The binder covered a largely helical face of its target, an sce7725 family protein from Enterobacteriaceae. Exposed aromatic and aliphatic side chains shared this surface with charged ones, and neighbouring loops completed the site.

Target sequence: MYYPYFRGKQFELLAIRDTANVMAEAGFTPIIEPVREALNGLERTLKTIKENDGRAIVIINPACGDHSTDGQSIAQLLKNEFSKYEKISVGILLDKSMTIAKVDNLLHSDLVHEVTFIHAGFDEPKALHERFGDGYMILPSNSGHAAK

Starting minibinder, 93 residues: QEFDFTFDFDLDDDFDDDENTREDLLEAANAIAKIVIRLAANASKLSERPLIVILKIFLPFARAIKDEEERKAIEDEFMKIFKKAKAKLKKKQ

Modelled complex:
């Protein structure tokens, strides 16, 4: 399994769109951390992924960018436009600033997609397991993009 | 031999064309190259089509750069990325 990590910058979104068919055929699942305020590029990219029967993980709590304090617009996009497409899932970024309480709040929001935890320095793995069990897919962040 | 790429770059409305665009372009080219390298490692897709995507997506944007030195540097970086990915693809199986 291969999970290429993208920060959702302009040329990265174009690259995902133009490789969506190849990634879908290979079973690759892009992880997208949306760092731009405007979500139209993300929406177009997810539509292209869907058109190619591909998978994606969309982070709703990005560590950087215009949505880093409130990912509600990202979650609403997934709910409103992609709720019937099961191959898109929600990513929750677990960096050093995350807490179990913040994870709980994200999970109790109105999410309609499967959730994937993305480990990027989270320091409470036992508490995460005790609170949420094995019901969530857990991936390491390969892109722990250089120095924040 | 397919030299006729279907090419439709539907740029986003907030597209930023300042100097950060070069770095973003090279980052995207490297992301495609990593996809190619992973395809070759898995032996699941033995095709040069993803290498052609590097040329299809990024050379036209690089050629739109007005400064001749910057344009040539970006084209050279793309060719390095392309050749590296192609070399990894040849080591299939």
């Amino acid at each position: 399994m291969y999970y290429p990590y993208f920060r959702g910058k302009q040329f990265e979104l174009l690259a995902i769109r133009d490789t969506a068919n190849v990634m879908a055929e290979a079973g690759f699942t892009p992880i997208i951390e949306p760092v731009r305020e405007a979500l139209n590029g993300l929406e177009r990219t997810l539509k292209t992924i869907k058109e190619n029967d591909g998978r994606a993980i969309v982070i709703i709590n990005p560590a950087c960018g215009d949505h880093s304090t409130d990912g509600q617009s990202i979650a609403q996009l997934l709910k409103n436009e992609f709720s019937k497409y099961e191959k898109i899932s929600v990513g929750i970024l677990l960096d050093k600033s995350m807490t179990i309480a913040k994870v709980d709040n994200l999970l109790h929001s109105d999410l309609v997609h499967e959730v994937t935890f993305i480990h990027a320095g989270f320091d409470e793995p036992k508490a995460l397991h005790e609170r949420f069990g094995d019901g969530y897919m857990i991936l390491p962040s390969n892109s722990g993009h250089a120095a924040k | 031999q397919e030299f006729d790429f279907t090419f439709d770059f539907d740029l986003d409305d907030d597209f930023d064309d300042d100097e950060n665009t070069r770095e973003d372009l090279l980052e995207a080219a490297n992301a495609i190259a990593k996809i190619v390298i992973r395809l070759a490692a898995n032996a699941s897709k033995l095709s040069e089509r993803p290498l052609i995507v590097i040329l299809k997506i990024f050379l036209p944007f690089a050629r739109a750069i007005k400064d001749e030195e910057e344009r040539k540097a970006i084209e050279d970086e793309f060719m390095k990325i392309f050749k590296k990915a192609k070399a990894k693809l040849k080591k299939k199986q």

All structures and effects on binding were computed, not measured.

Two binder helices lay against target residues including Phe6, Phe11, Leu14, Ala15 and Phe28, while an acidic binder loop faced the target's Arg17, Arg36 and Arg44. Each variant was compared with its parent, the best design up to that point.

## Variant 1: p.Ala31Asn

In this binder, p.Ala31Asn was predicted to reduce binding. Ala31, in the binder's first helix, had packed against target Phe6, and the variant could not be placed with confidence. A larger, polar amide probably suited that aromatic contact poorly. The parent was kept.

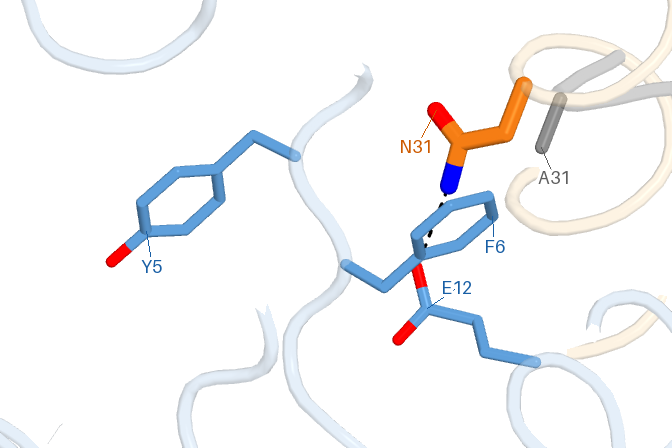
Position 31 is shown with the old Ala in gray, the new Asn in orange, and target Tyr5, Phe6 and Glu12 in blue. In every panel, a dashed line is a polar contact in that particular model; some don't hold up in repeat predictions, and the text doesn't count them.

## Variant 2: p.Asp24Glu

With p.Asp24Glu, the binder was predicted to hold the target about as tightly as the parent did. Asp24, in the first helix, had packed on target Lys9 and Phe11 and formed a salt bridge with Lys9. Glutamate kept only the Lys9 packing but added a hydrogen bond to target Gln10. Binder Asp12 and Asp14 also gained contacts with target Gly41 and Ala38, respectively. Gains and losses apparently balanced, and the mutation was not retained.

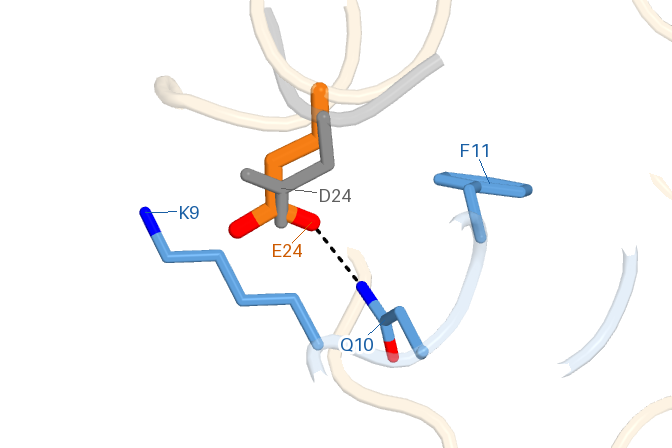
The p.Asp24Glu site is shown with target Lys9, Gln10 and Phe11.

## Variant 3: p.Leu25Trp and p.Phe61Asp

When p.Leu25Trp and p.Phe61Asp were tried together, modelled binding dropped sharply. Leu25 in the first helix and Phe61 in the second had both rested on target Phe11, with Phe61 also reaching target Leu14. No reliable pose emerged. Tryptophan may have crowded this greasy patch, and aspartate would have brought a charge into it, but their effects could not be separated. Both were discarded.

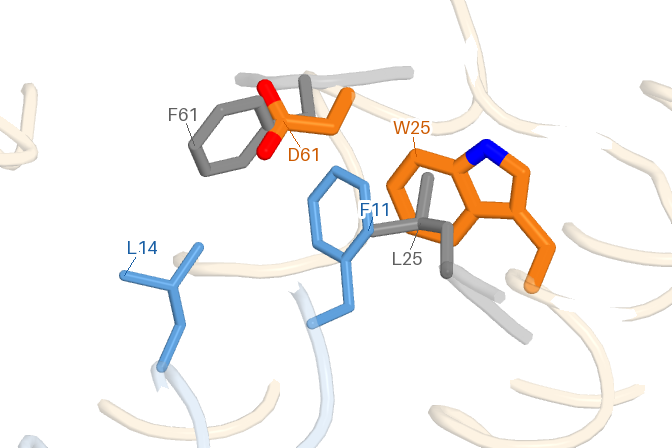
The p.Leu25Trp and p.Phe61Asp sites are shown with target Phe11 and Leu14.

## Variant 4: p.Asp24Thr

The mutation p.Asp24Thr lowered predicted binding and left the pose uncertain. Threonine lacks the charge that had paired with target Lys9, and its branched side chain is less comfortable in a helix. Since glutamate had been tolerated even without that salt bridge, the position seemed to prefer an unbranched acid rather than one particular contact. Asp24 stayed.

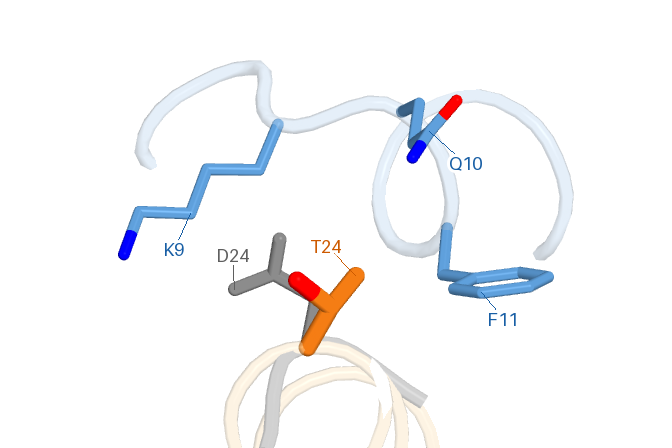
The p.Asp24Thr site is shown beside target Lys9, Gln10 and Phe11.

## Variant 5: p.Asp14Ala and p.Leu25Lys

Combining p.Asp14Ala with p.Leu25Lys gave a much looser predicted binder than the parent, with no dependable pose. Asp14, in the binder's loop, had held target Arg36 through a salt bridge and a backbone hydrogen bond. Alanine removed the charge, while lysine put a charge where Leu25 had met target Phe11. Either could have caused the loss, and neither was kept.

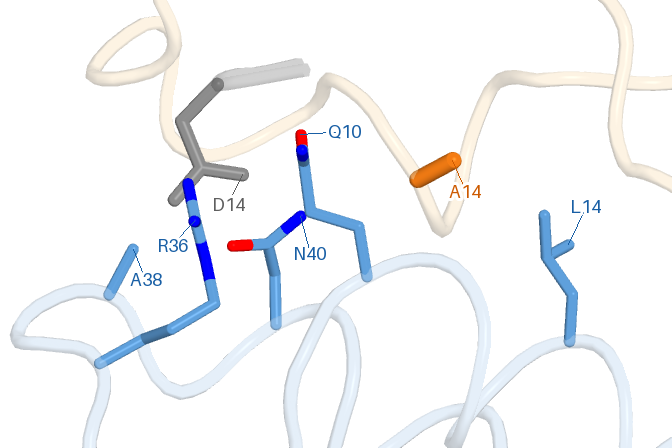
The p.Asp14Ala mutation is laid onto the parent's pose, with target Gln10, Leu14, Arg36, Ala38 and Asn40.

## Variant 6: p.Phe9Asp

On trying p.Phe9Asp, binding held steady in the model. The binder's Phe9, a loop residue, had only grazed target Leu14 and Asp18, whereas aspartate made a backbone hydrogen bond with target Arg44. Binder Asp14 gained a hydrogen bond to target Asn40, but binder Asp10 now lay near the like charge of target Asp18. Repulsion may have offset the new bonds. The parent was unchanged.

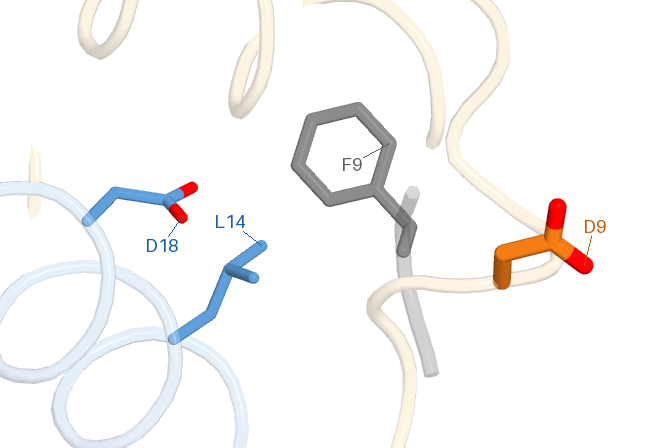
The p.Phe9Asp site is shown with target Leu14 and Asp18.

## Variant 7: p.Phe58His

In this binder, p.Phe58His was predicted to reduce binding greatly, and no trustworthy pose was found. Phe58, in the second helix, had made no consistent contact with the target, so interface contacts did not explain the result. The phenyl ring may have supported the binder's own fold in a way that the more polar histidine could not. Phe58 was retained.

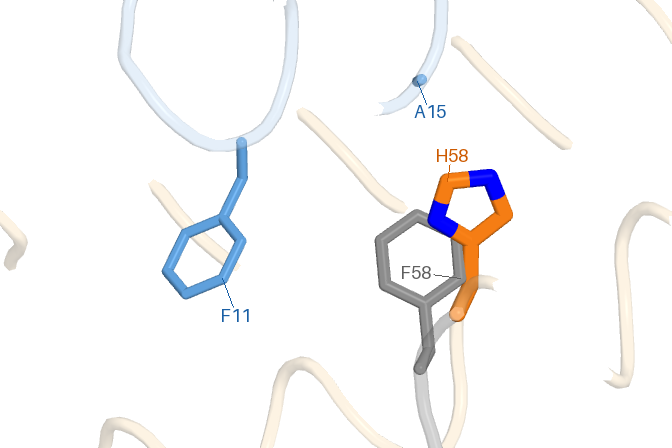
The p.Phe58His site is shown with target Phe11 and Ala15.

## Variant 8: p.Lys34Glu

The variant carrying p.Lys34Glu was expected to bind about as tightly as the parent. Both the old and new side chains at this first-helix position merely brushed target Tyr2. Such a peripheral contact apparently cared little about the sign of the charge. The mutation was not carried forward.

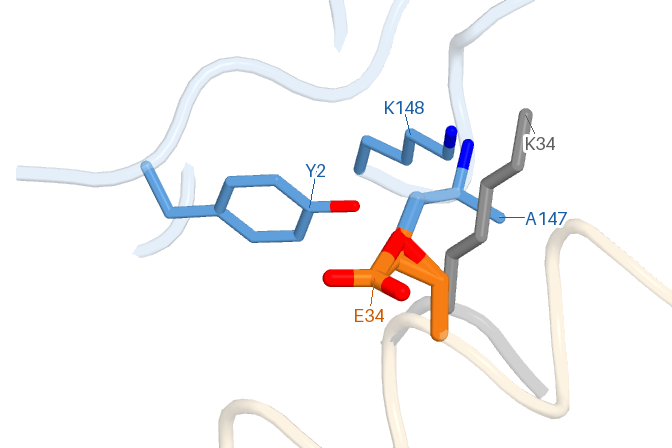
The p.Lys34Glu site is shown with target Tyr2, Ala147 and Lys148.

## Variant 9: p.Asp14Leu

Next came p.Asp14Leu, and computed binding fell. The pose was doubtful, but leucine could not have reproduced the salt bridge to target Arg36. With this position changed alone, the result suggested that the acid mattered in its own right, consistent with the earlier variant containing alanine there. Asp14 stayed.

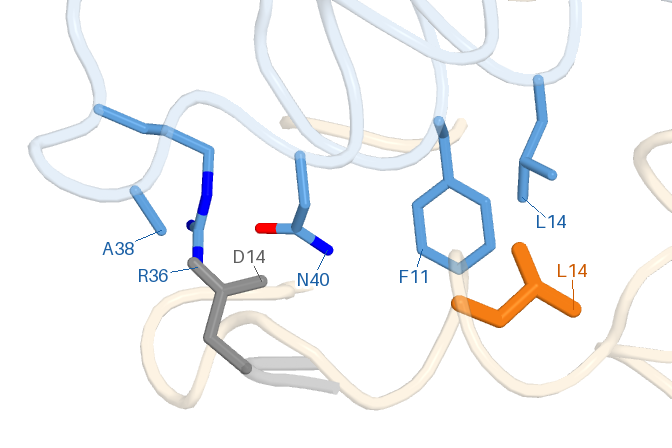
The p.Asp14Leu mutation is overlaid on the parent's pose, with target Phe11, Leu14, Arg36, Ala38 and Asn40.

## Variant 10: p.Asp16Gly

Introducing p.Asp16Gly weakened predicted binding and gave no convincing placement. The binder's Asp16 had made a backbone hydrogen bond with target Gln10. Glycine can still bond through its backbone, so added loop flexibility or the lost charge was a plausible cause. The mutation was set aside.

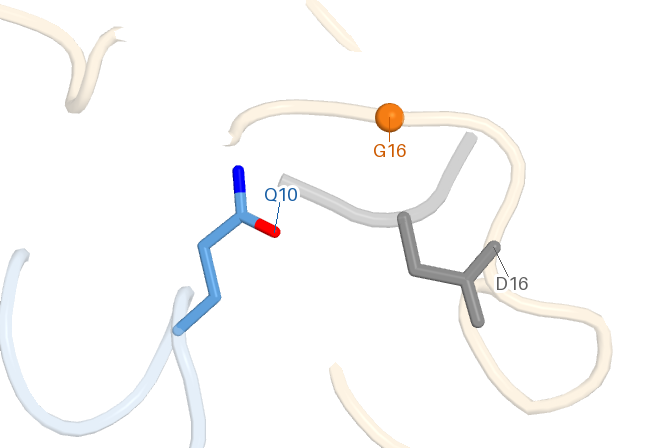
The p.Asp16Gly site is shown with target Gln10.

## Variant 11: p.Arg38Ala

With p.Arg38Ala, the binder was modelled as looser than the parent, and its pose was unresolved. Arg38, in the first helix, had packed on target Tyr2 and Phe28. Arginine's long chain and flat guanidinium group lie well against aromatic rings, which alanine was probably too short to reach. Arg38 was kept.

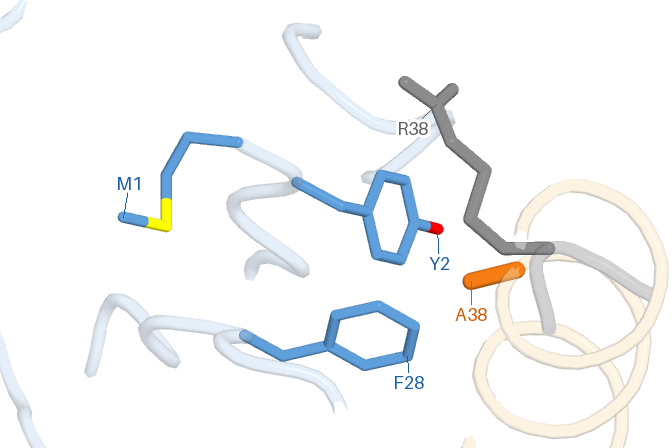
The p.Arg38Ala site is shown with target Met1, Tyr2 and Phe28.

## Variant 12: p.Asp10Glu and p.Thr21Ser

When p.Asp10Glu and p.Thr21Ser were tried together, modelled binding rose. In the binder's loop, Glu10 preserved the salt bridge to target Arg44 but lost the backbone hydrogen bond to it. In the first helix, Ser21 exchanged threonine's packing on target Phe11 for a hydrogen bond to target Gln10. Binder Phe9 now packed on target Leu14, and binder Ile35 and Ile57 on target Thr19, suggesting a snugger overall fit. Neither mutation could be credited alone, and both entered the new parent.

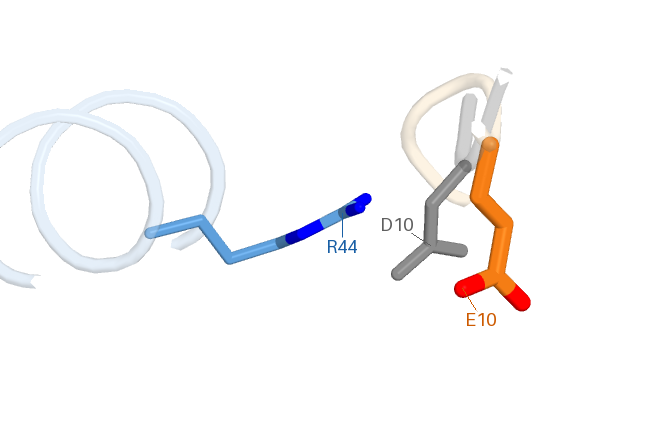
The p.Asp10Glu site is shown with target Arg44.

## Variant 13: p.Asp12Glu

In this new parent, p.Asp12Glu reduced predicted binding. Either acid at this loop position formed salt bridges with target Arg17 and Arg44, but with glutamate the pose shifted. Binder Ile35 and Ile57 lost target Thr19, and Ile57 moved from target Asp18 to Phe11, while binder Val53 picked up target Asp18 and Thr19. The longer side chain may have preserved its charge pairs at the expense of helix packing. Asp12 was retained.

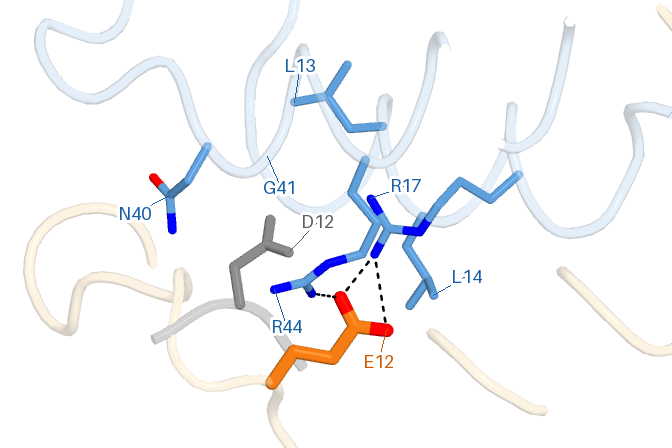
The p.Asp12Glu site is shown with target Leu13, Leu14, Arg17, Asn40, Gly41 and Arg44.

## Variant 14: p.Ile32Leu

The variant with p.Ile32Leu was predicted to be a much tighter binder than the parent. Ile32, in the first helix, had packed on target Ala15, whereas leucine only lightly touched target Ala15 and Thr19. These contacts did not account for the gain. Leucine favors helices more and branches farther from the backbone, so it may have let the helix settle better. This variant became the parent.

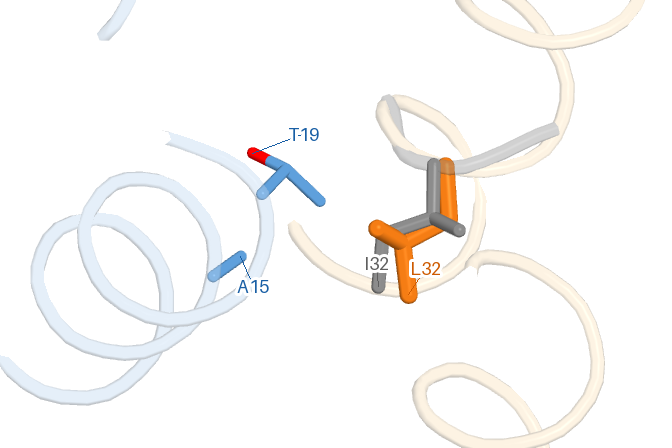
The p.Ile32Leu site is shown with target Ala15 and Thr19.

## Variant 15: p.Ala28Leu

On trying p.Ala28Leu, computed binding dropped steeply. Like alanine, leucine at this first-helix position packed on target Phe11 and Glu12. However, binder Phe5 and Phe9 lost target Phe11, and binder Asp24 lost its hydrogen bond to the backbone of target Gln10. New contacts, from binder Glu19, Asn20 and Asp24 to target Gln10, Phe11 and Lys9 respectively, did not compensate. The extra bulk probably disturbed a close fit, and Ala28 was kept.

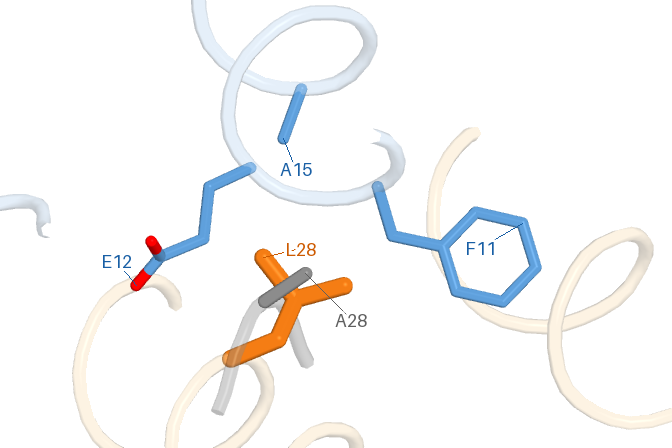
The p.Ala28Leu site is shown with target Phe11, Glu12 and Ala15.

## What the predictions favored

The best design was variant 14, carrying p.Asp10Glu, p.Thr21Ser and p.Ile32Leu. It was predicted to bind far better than the starting design, with a confidently modelled interface.

Final sequence: QEFDFTFDFELDDDFDDDENSREDLLEAANALAKIVIRLAANASKLSERPLIVILKIFLPFARAIKDEEERKAIEDEFMKIFKKAKAKLKKKQ

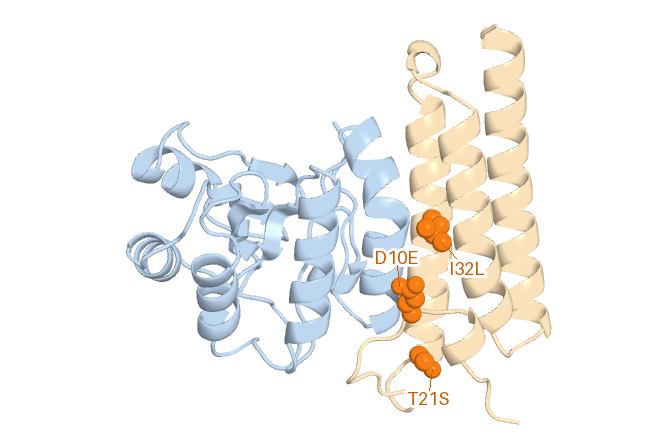
The final complex is shown with the target in pale blue, the binder in pale orange, and side chains that differ from the start as orange spheres.

The predictions favored a hydrophobic cover for target Phe11, supplied by binder Phe5, Phe9, Phe15, Leu25 and Phe61. Binder Ile35, Leu39, Ile54 and Ile57 extended the packing across target Thr19, Val22 and Phe28. Close contacts at binder positions 28 and 31 suited alanine, position 32 preferred leucine to isoleucine, and Arg38 provided a long side chain for target Tyr2 and Phe28.

The target's arginines favored acidic partners: binder Glu10 for Arg44, the short Asp12 for Arg17 and Arg44, and Asp14 for Arg36. Binder position 24 accepted either acid, while positions 9 and 34 tolerated changes in charge in the starting design. The models argued against adding bulk at binder positions 28 or 31, removing the acids at 14, 16 or 24, and making Phe58 more polar. Less certainly, since those mutations came in pairs, they also disfavored charges in the patch covering target Phe11.